Designing a minibinder for flagellar protein FlgN

The starting design is a 72-residue minibinder whose two helices lie along the helices of its target, flagellar protein FlgN from Gemmatimonadaceae. All structures and binding effects described here are computed, and none has been measured.

Target sequence: MLEALYDALFSERRLLDDLIAQMRRQRTAVGADDIDSVDESTFATHRILATLGQARQRRRQLNVLLGGSEECTLRELEELLGDRVDERLRDARLRLQQAADVLTREVGMNRKLLREALSNTNQHVRTLSGGAAMSATYASEGVLPTTPAGSRGVLVNRTV

Starting design: SDDDEEEEKMQKSLDRNFRILDKLIEKFRDKDDDDPDEELDKLERYKPLKRFLLKEMEIYEEIVKRYFKDWD

A model of the two together, with the target as the first chain:
């Protein structure tokens, strides 16, 4: 049982590391306006998140097998196990926590980059459109197309 | 359980978002480079993509929050 718990924590940590890599990849793609890489990194992220959900559910089932509840926190589980918790299991938990901390930072960095990129894009659009408006024409109005939900052209090639 | 329902809602949101992304990407790939207003057109096409990614970051933050709940 403890070997299975260690394996679950290790697997989840590896998936968080993969998410960190995708956040960095996406940040680079956004900065370069590389839409194909944005598509690829988003697809990869979604696959990793699906696998992480399954891995997390498996760990929650292991909590029950170890005498806890599905909703037992890792701290509560370690308290339940007491002296059965060895250094390897403590290290696995610490590494998973560290990966979650790093992932939180990486997502925050991407959010900040995207907000700044949108602000810069809006400002650039106003500059280009403002020249036309200074010519006393009011022809430019909100004309952004509505994007319908639907087709999965890229995702269909990689069905999850 | 409540966690299973939350996970299912998250996965549905990700699926919906990826369908939106597919549509946005198709618009980029179908566009010919012959547009005389190319710079403004590209900027207007990039805005929805960046807005989409901001919504994605919100989902990713919620997933990470579940790990902080797992500790404590």
């Amino acid at each position: 049982m403890l070997e299975a718990l260690y394996d679950a924590l290790f697997s989840e940590r590896r998936l968080l590391d993969d998410l960190i890599a995708q956040m960095r990849r996406q940040r680079t793609a956004v900065g370069a306006d590389d839409i194909d890489s944005v598509d690829e990194s988003t697809f990869a992220t979604h696959r990793i998140l699906a696998t992480l959900g399954q891995a997390r559910q498996r760990r929650r089932q292991l909590n029950v097998l170890l005498g806890g509840s599905e909703e037992c926190t890792l701290r509560e589980l370690e308290e339940l196990l007491g002296d059965r918790v060895d250094e390897r299991l403590r290290d696995a938990r610490l590494r998973l926590q560290q990966a979650a901390d790093v992932l939180t930072r990486e997502v925050g960095m991407n959010r900040k980059l995207l907000r700044e990129a949108l602000s810069n894009t809006n400002q650039h659009v106003r500059t280009l459109s403002g020249g036309a408006a200074m010519s006393a024409t009011y022809a430019s109005e909100g004309v952004l197309p509505t994007t319908p939900a639907g087709s999965r052209g890229v995702l269909v090639n990689r069905t999850v | 359980s409540d966690d299973d329902e939350e996970e299912e809602k998250m996965q549905k949101s990700l699926d919906r978002n990826f369908r939106i992304l597919d549509k946005l990407i198709e618009k980029f790939r179908d566009k010919d480079d012959d547009d005389p207003d190319e710079e403004l057109d590209k900027l207007e096409r990039y805005k929805p993509l960046k807005r989409f990614l901001l919504k994605e970051m919100e989902i990713y933050e919620e997933i990470v929050k579940r790990y902080f709940k797992d500790w404590d």

The binder's first helix rests Leu14 and Phe18 against target His46. Its longer second helix sets Leu54 on target Leu114 and Leu118, Tyr60 between target Met23 and Leu49, and Trp71 against target Leu74 and Leu96. Binder Asp3 and Asp70 both form salt bridges with target Arg56. Below, changed residues are always the binder's, and the partners they touch are the target's.

1. Leu54 to Glu, Met57 to Trp and Asp70 to Ser are together predicted to weaken binding greatly. No reliable pose emerges, so the new contacts are unknown. Plausibly, Glu brings charge to the greasy patch of Leu114 and Leu118, while Ser cannot replace Asp70's salt bridges to Arg56 and Arg59.

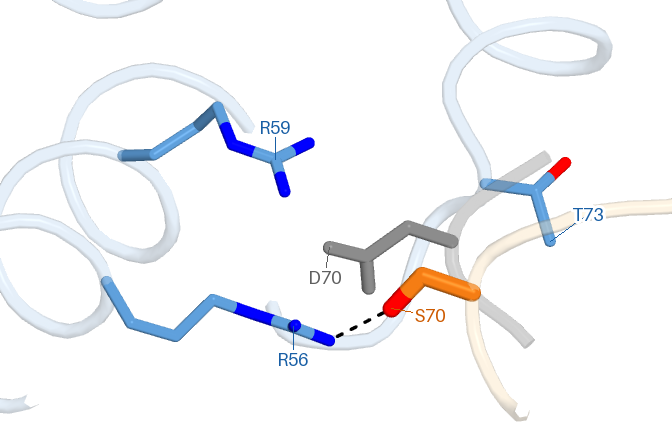
Asp70 to Ser near target Arg56 and Arg59, with the old side chain gray, the new one orange and target residues blue. Throughout, dashed lines are the polar contacts of just the one model drawn; some don't hold up in repeat predictions, and the text doesn't count them.

2. With Lys23 to Gln, Ile25 to Arg and Leu54 to Trp, binding is predicted to weaken. Arg25 gains a salt bridge to Asp39 but gives up packing on Ile35. Trp54 keeps the leucine's partners, and position 23 has no lasting contact either way. Several first-helix contacts disappear elsewhere, which may outweigh the new charge pairing.

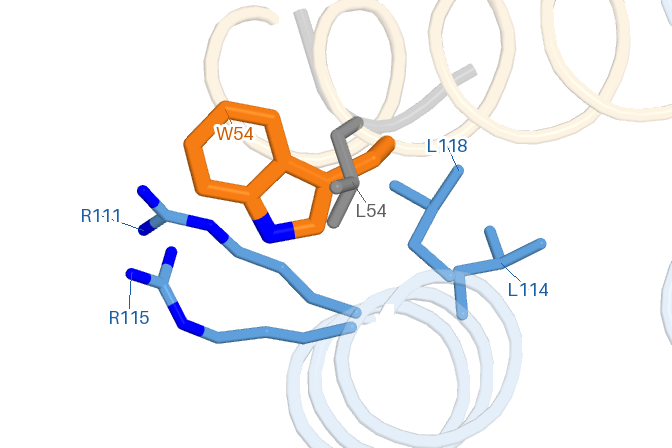
Leu54 to Trp beside target Arg111, Leu114, Arg115 and Leu118.

3. This design combines Asp4 to Lys, Leu14 to Asn and Phe68 to Arg, and is predicted to weaken binding. The small, polar Asn14 only grazes His46 and Leu49, where leucine packed, and the pose shifts. Arg68 finds a salt bridge with Asp101, apparently too little compensation, while position 4 remains peripheral.

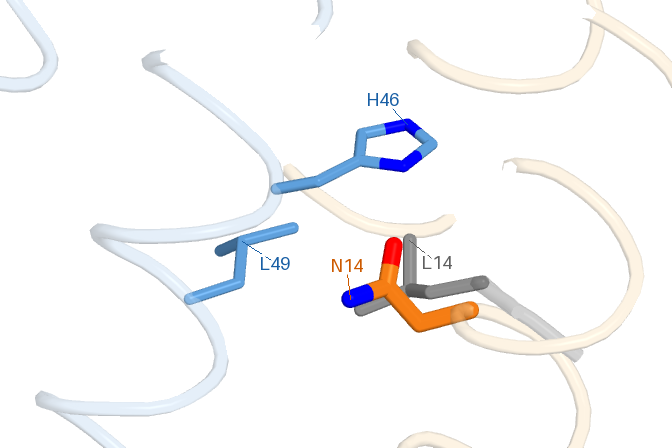
Leu14 to Asn beside target His46 and Leu49.

4. Changing Arg51 to Leu, Leu54 to Arg and Asp70 to Glu is predicted to weaken binding severely. The binder cannot be placed with confidence. Arg54 would carry positive charge to a spot flanked by Arg111 and Arg115, so repulsion is a possible cause. As in design 1, however, positions 54 and 70 change together.

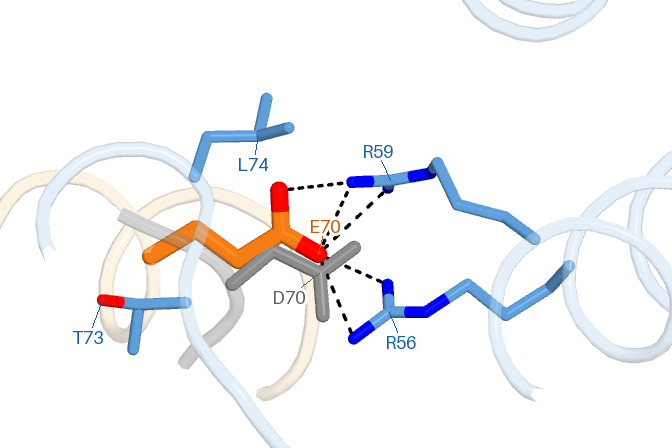
Asp70 to Glu near target Arg56, Arg59, Thr73 and Leu74.

5. Leu54 to Tyr, Asp70 to Trp and Trp71 to Lys give a design predicted to bind much more weakly. Tyr54 hydrogen-bonds to Arg111 but leaves Leu118. Trp70 loses both salt bridges, and Lys71 has no stable partner where the indole packed on Leu74 and Leu96. The pose moves, probably because this end has lost both its charged and its hydrophobic grip.

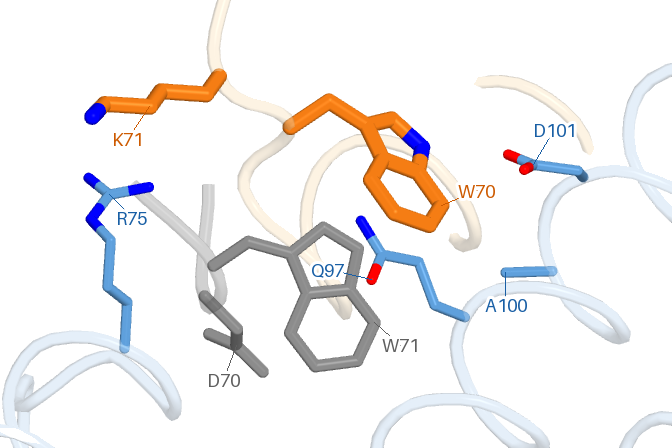
Asp70 to Trp and Trp71 to Lys near target Arg75, Gln97, Ala100 and Asp101, with the old binder laid onto the new pose.

6. For Lys27 to Tyr, Arg29 to Ile and Arg66 to Lys, the prediction is weaker binding. Ile29 packs on Ile35 but surrenders salt bridges to Asp36 and Asp39, an acidic pair that seems better served by a positive charge. Lys66 eases away from the like-charged Arg56, and position 27 makes no consistent contact.

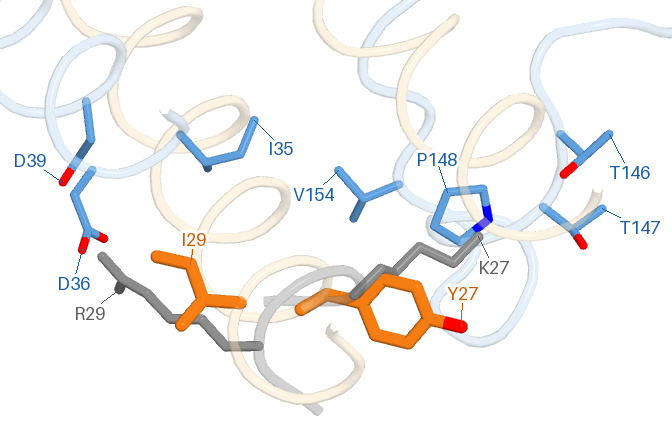
Arg29 to Ile and Lys27 to Tyr, with target Ile35, Asp36 and Asp39.

7. Leu24 to Phe, Phe68 to Tyr and Trp71 to Phe are predicted to weaken binding. Tyr68 adds hydrogen bonds to Asp101 and Thr104, and position 24 stays off the interface. Phe71 retains Leu96 but loses Leu74, while binder Asp3 and Asp70 both lose their salt bridges to Arg56. Those losses may outweigh the new bonds.

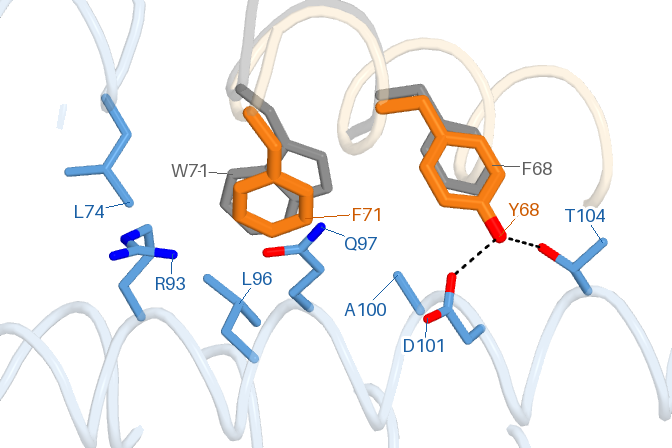
Trp71 to Phe and Phe68 to Tyr among target Leu74, Leu96, Asp101 and Thr104.

8. Leu14 to Ile, Asp22 to Glu and Tyr67 to Leu bring a large predicted weakening. Leu67 still touches Leu52 but loses the tyrosine's packing on Leu16 and Leu96 and its hydrogen bond to Glu12. Ile14 loses Leu49. Although Glu22 escapes the like charge of Asp39, the thinner packing probably matters more.

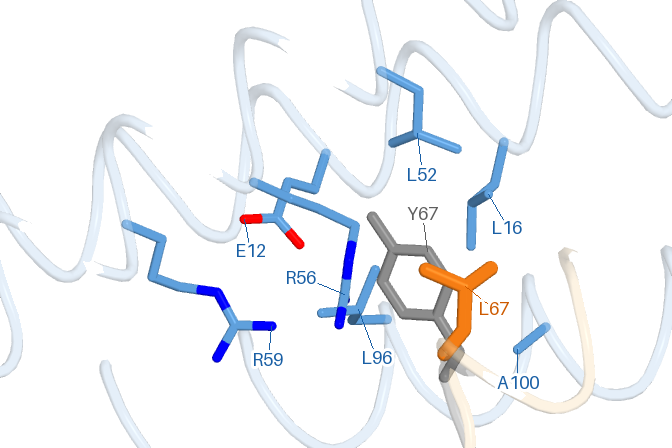
Tyr67 to Leu among target Glu12, Leu16, Leu52 and Leu96.

9. Lys50 to Tyr, Phe52 to Gln and Met57 to Phe leave predicted binding about the same. Phe57 keeps the methionine's partners and adds Gln26 and Leu114. Meanwhile Gln52 lets go of Thr42, and Tyr50 drops Leu114 and the hydrogen bond to Thr121. Gains and losses may cancel, and the starting design remains the running best.

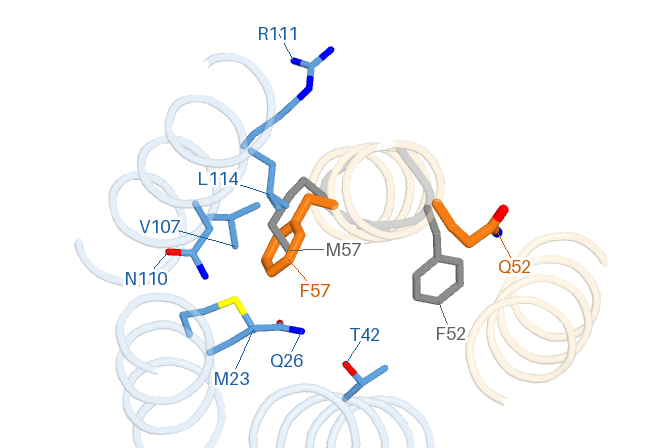
Met57 to Phe and Phe52 to Gln, with target Met23, Gln26, Thr42 and Leu114.

10. With Glu26 to Ala, Lys47 to Tyr and Tyr60 to Phe, binding is predicted to weaken sharply. The local contacts do not explain this: position 26 has no regular partner, Phe60 keeps its packing, and Tyr47 adds a hydrogen bond to Asn122. The whole pose shifts, however, and binder Asp3 loses its salt bridges to Arg56 and Arg60.

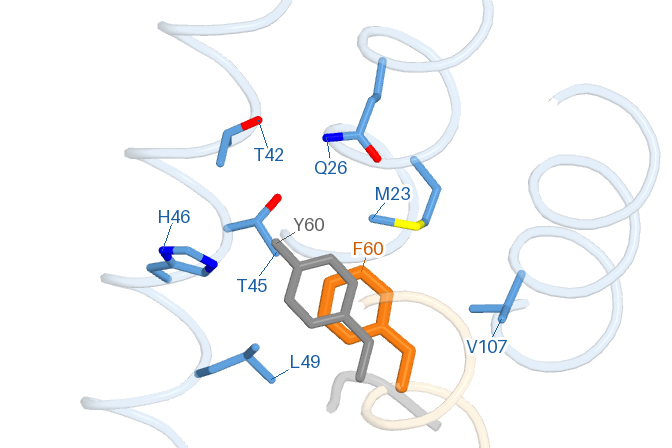
Tyr60 to Phe among target Met23, Thr45, Leu49 and Val107.

11. Phe18 to Tyr, Lys50 to Leu and Leu54 to Ile are predicted to strengthen binding. Tyr18 hydrogen-bonds to Asp39 and keeps Phe43, though it leaves Thr42 and His46. Leu50 packs on Ala117 and Leu118 without lysine's charge, and Ile54 holds Leu114, Arg115 and Leu118. Aliphatic side chains plausibly suit this patch, which is hydrophobic and bordered by arginines. All three changes carry forward in the new running best.

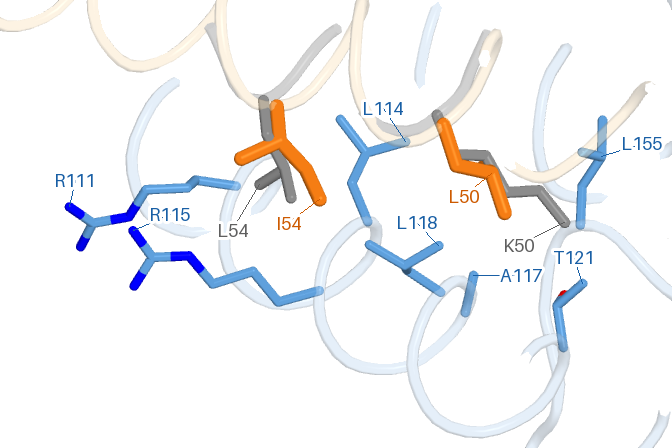
Lys50 to Leu and Leu54 to Ile beside target Leu114, Arg115, Ala117 and Leu118.

12. Asp3 to Ala, Gln11 to Leu and Lys47 to Tyr are predicted to weaken binding greatly relative to the new running best. Ala3 forfeits salt bridges to Arg56 and Arg60, although binder Asp4 and Glu7 take up Arg60. Leu11 adds packing on Leu49, and Tyr47 keeps the lysine's partners. Tyr47 also appears in design 10, which casts suspicion on it, though its contacts reveal no fault.

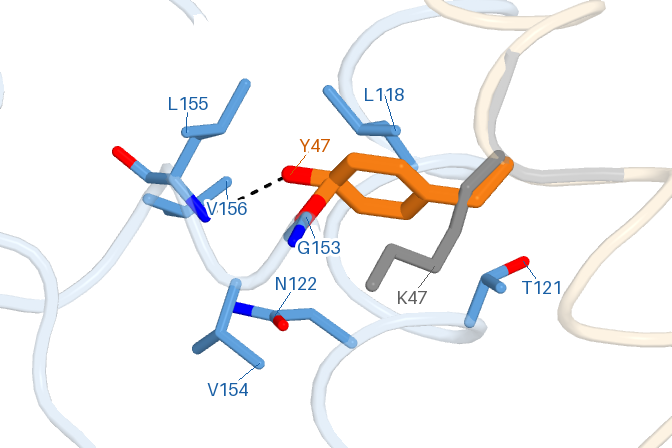
Lys47 to Tyr near target Leu118, Thr121 and Asn122.

13. The design with Leu53 to Asn, Tyr60 to Trp and Lys69 to Arg is predicted to bind far more weakly. Trp60 loses Met23, Thr45, His46 and Val107 as the pose shifts, suggesting that the double ring is too large here. Asn53 trades packing on Val38 for hydrogen bonds to Gln26 and Thr42. Arg69 loses the lysine's faint contacts.

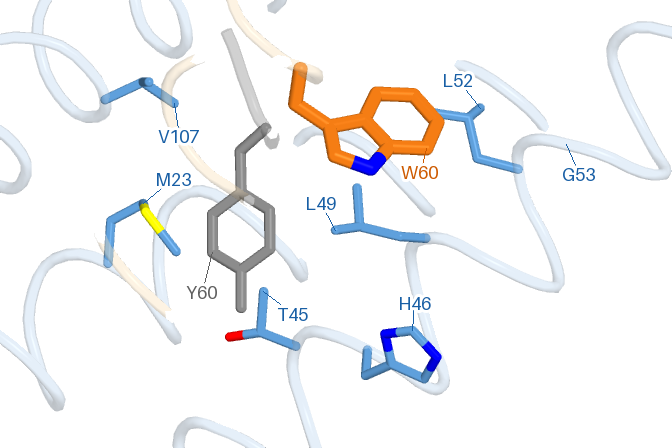
Tyr60 to Trp among target Met23, Leu49, Leu52 and Val107.

14. Leu21 to Ala, Leu50 to Trp and Tyr60 to Leu are predicted to weaken binding. Trp50 reaches further, adding Val30, Leu114 and a hydrogen bond to Thr121. But Ala21 hardly reaches Thr42, and Leu60 loses Thr45 and His46. The two smaller side chains probably leave gaps that extra contact elsewhere cannot offset.

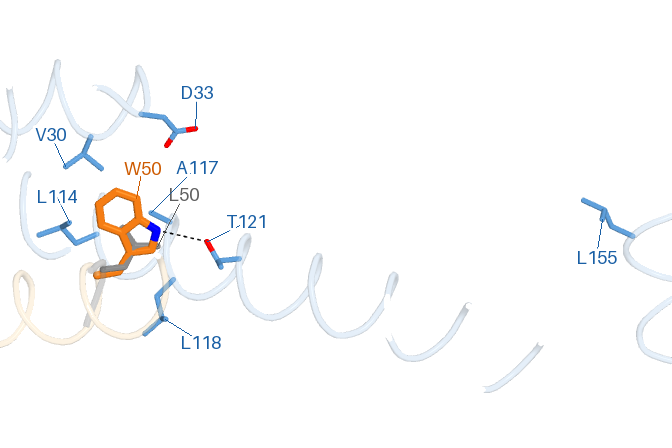
Leu50 to Trp among target Val30, Leu114, Leu118 and Thr121.

15. For Glu56 to Tyr, Glu61 to Leu and Trp71 to Tyr, the prediction is stronger binding. Tyr56 keeps the hydrogen bond to His46 and adds packing against it. Leu61 exchanges a salt bridge to Arg111 for packing on Thr104, while keeping Val107. Tyr71 preserves the hydrogen bond to Glu12 that Trp71 has made since design 11, and packs on Leu16, Leu74 and Leu96. Added packing with these polar bonds intact may explain the gain, and this design becomes the running best.

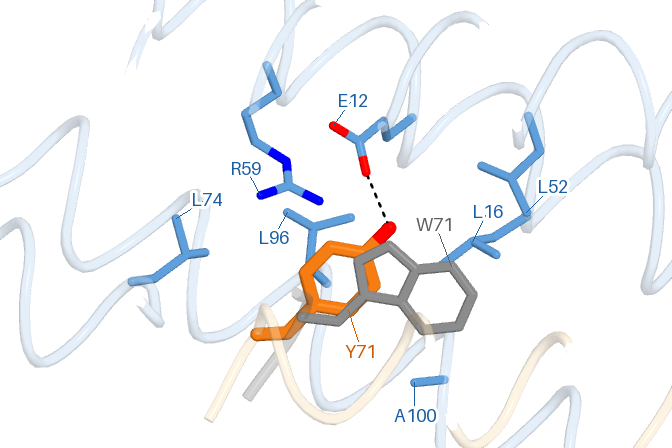
Trp71 to Tyr among target Glu12, Leu16, Leu74 and Leu96.

16. Asp4 to Ala, Glu44 to Gln and Tyr60 to Phe leave predicted binding essentially unchanged, so the running best stands. Ala4 loses both a salt bridge to Arg60 and an unfavorable approach to Glu70, while Gln44 still rests on Val125. Phe60 keeps all its partners except Met23. The hydroxyl at position 60 thus looks dispensable, and its removal is an unlikely sole cause of design 10's result.

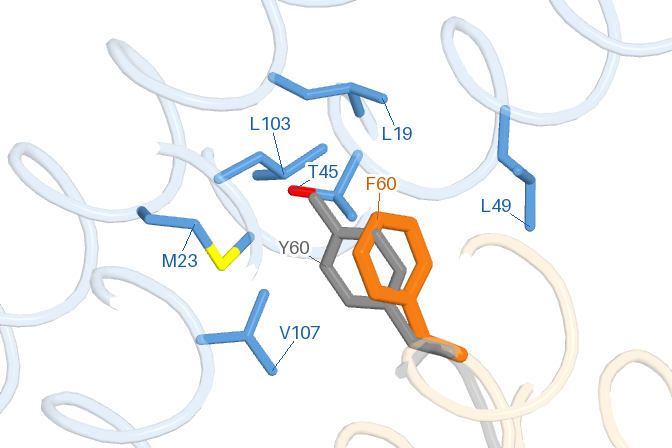
Tyr60 to Phe among target Leu19, Thr45, Leu49 and Val107.

The best overall is design 15, predicted to bind far more strongly than the start. It carries Tyr18, Leu50, Ile54, Tyr56, Leu61 and Tyr71.

Final design: SDDDEEEEKMQKSLDRNYRILDKLIEKFRDKDDDDPDEELDKLERYKPLLRFLIKYMEIYLEIVKRYFKDYD

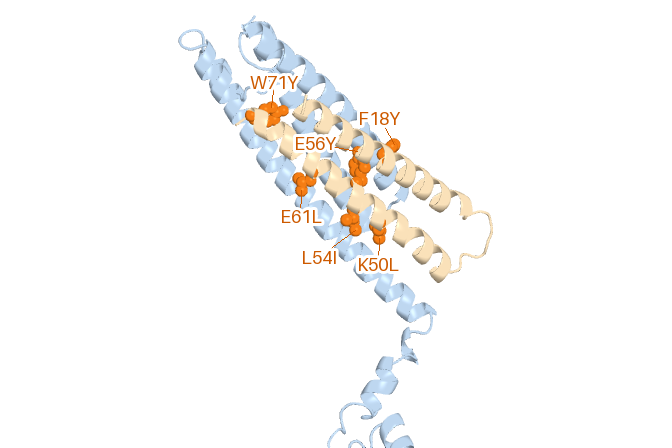
The whole final complex, with the target pale blue, the binder pale orange and side chains that differ from the start as orange spheres.

Because changes come in threes, the preference at any one position is an inference. The predictions favor aliphatic side chains at binder positions 50 and 54 against target Leu118, at 61 against target Val107, and at 14 against target Leu49. They favor a single aromatic ring at binder position 60, between target Thr45, Leu49 and Val107, and tyrosines at 18 and 56 around target His46. Binder Tyr67 and Tyr71 cover the region of target Leu16, Leu52 and Leu96, with Tyr71 also bonding to target Glu12.

Around this packing, the predictions favor complementary charges: binder Asp3 and Asp70 for target Arg56, Arg59 and Arg60, and binder Arg29 for target Asp36 and Asp39. On the binder, they argue against charged or bulky residues at 54, Trp or Leu at 60, Tyr at 47, Asn at 14 or 53, and loss of the ring at 67 or 71.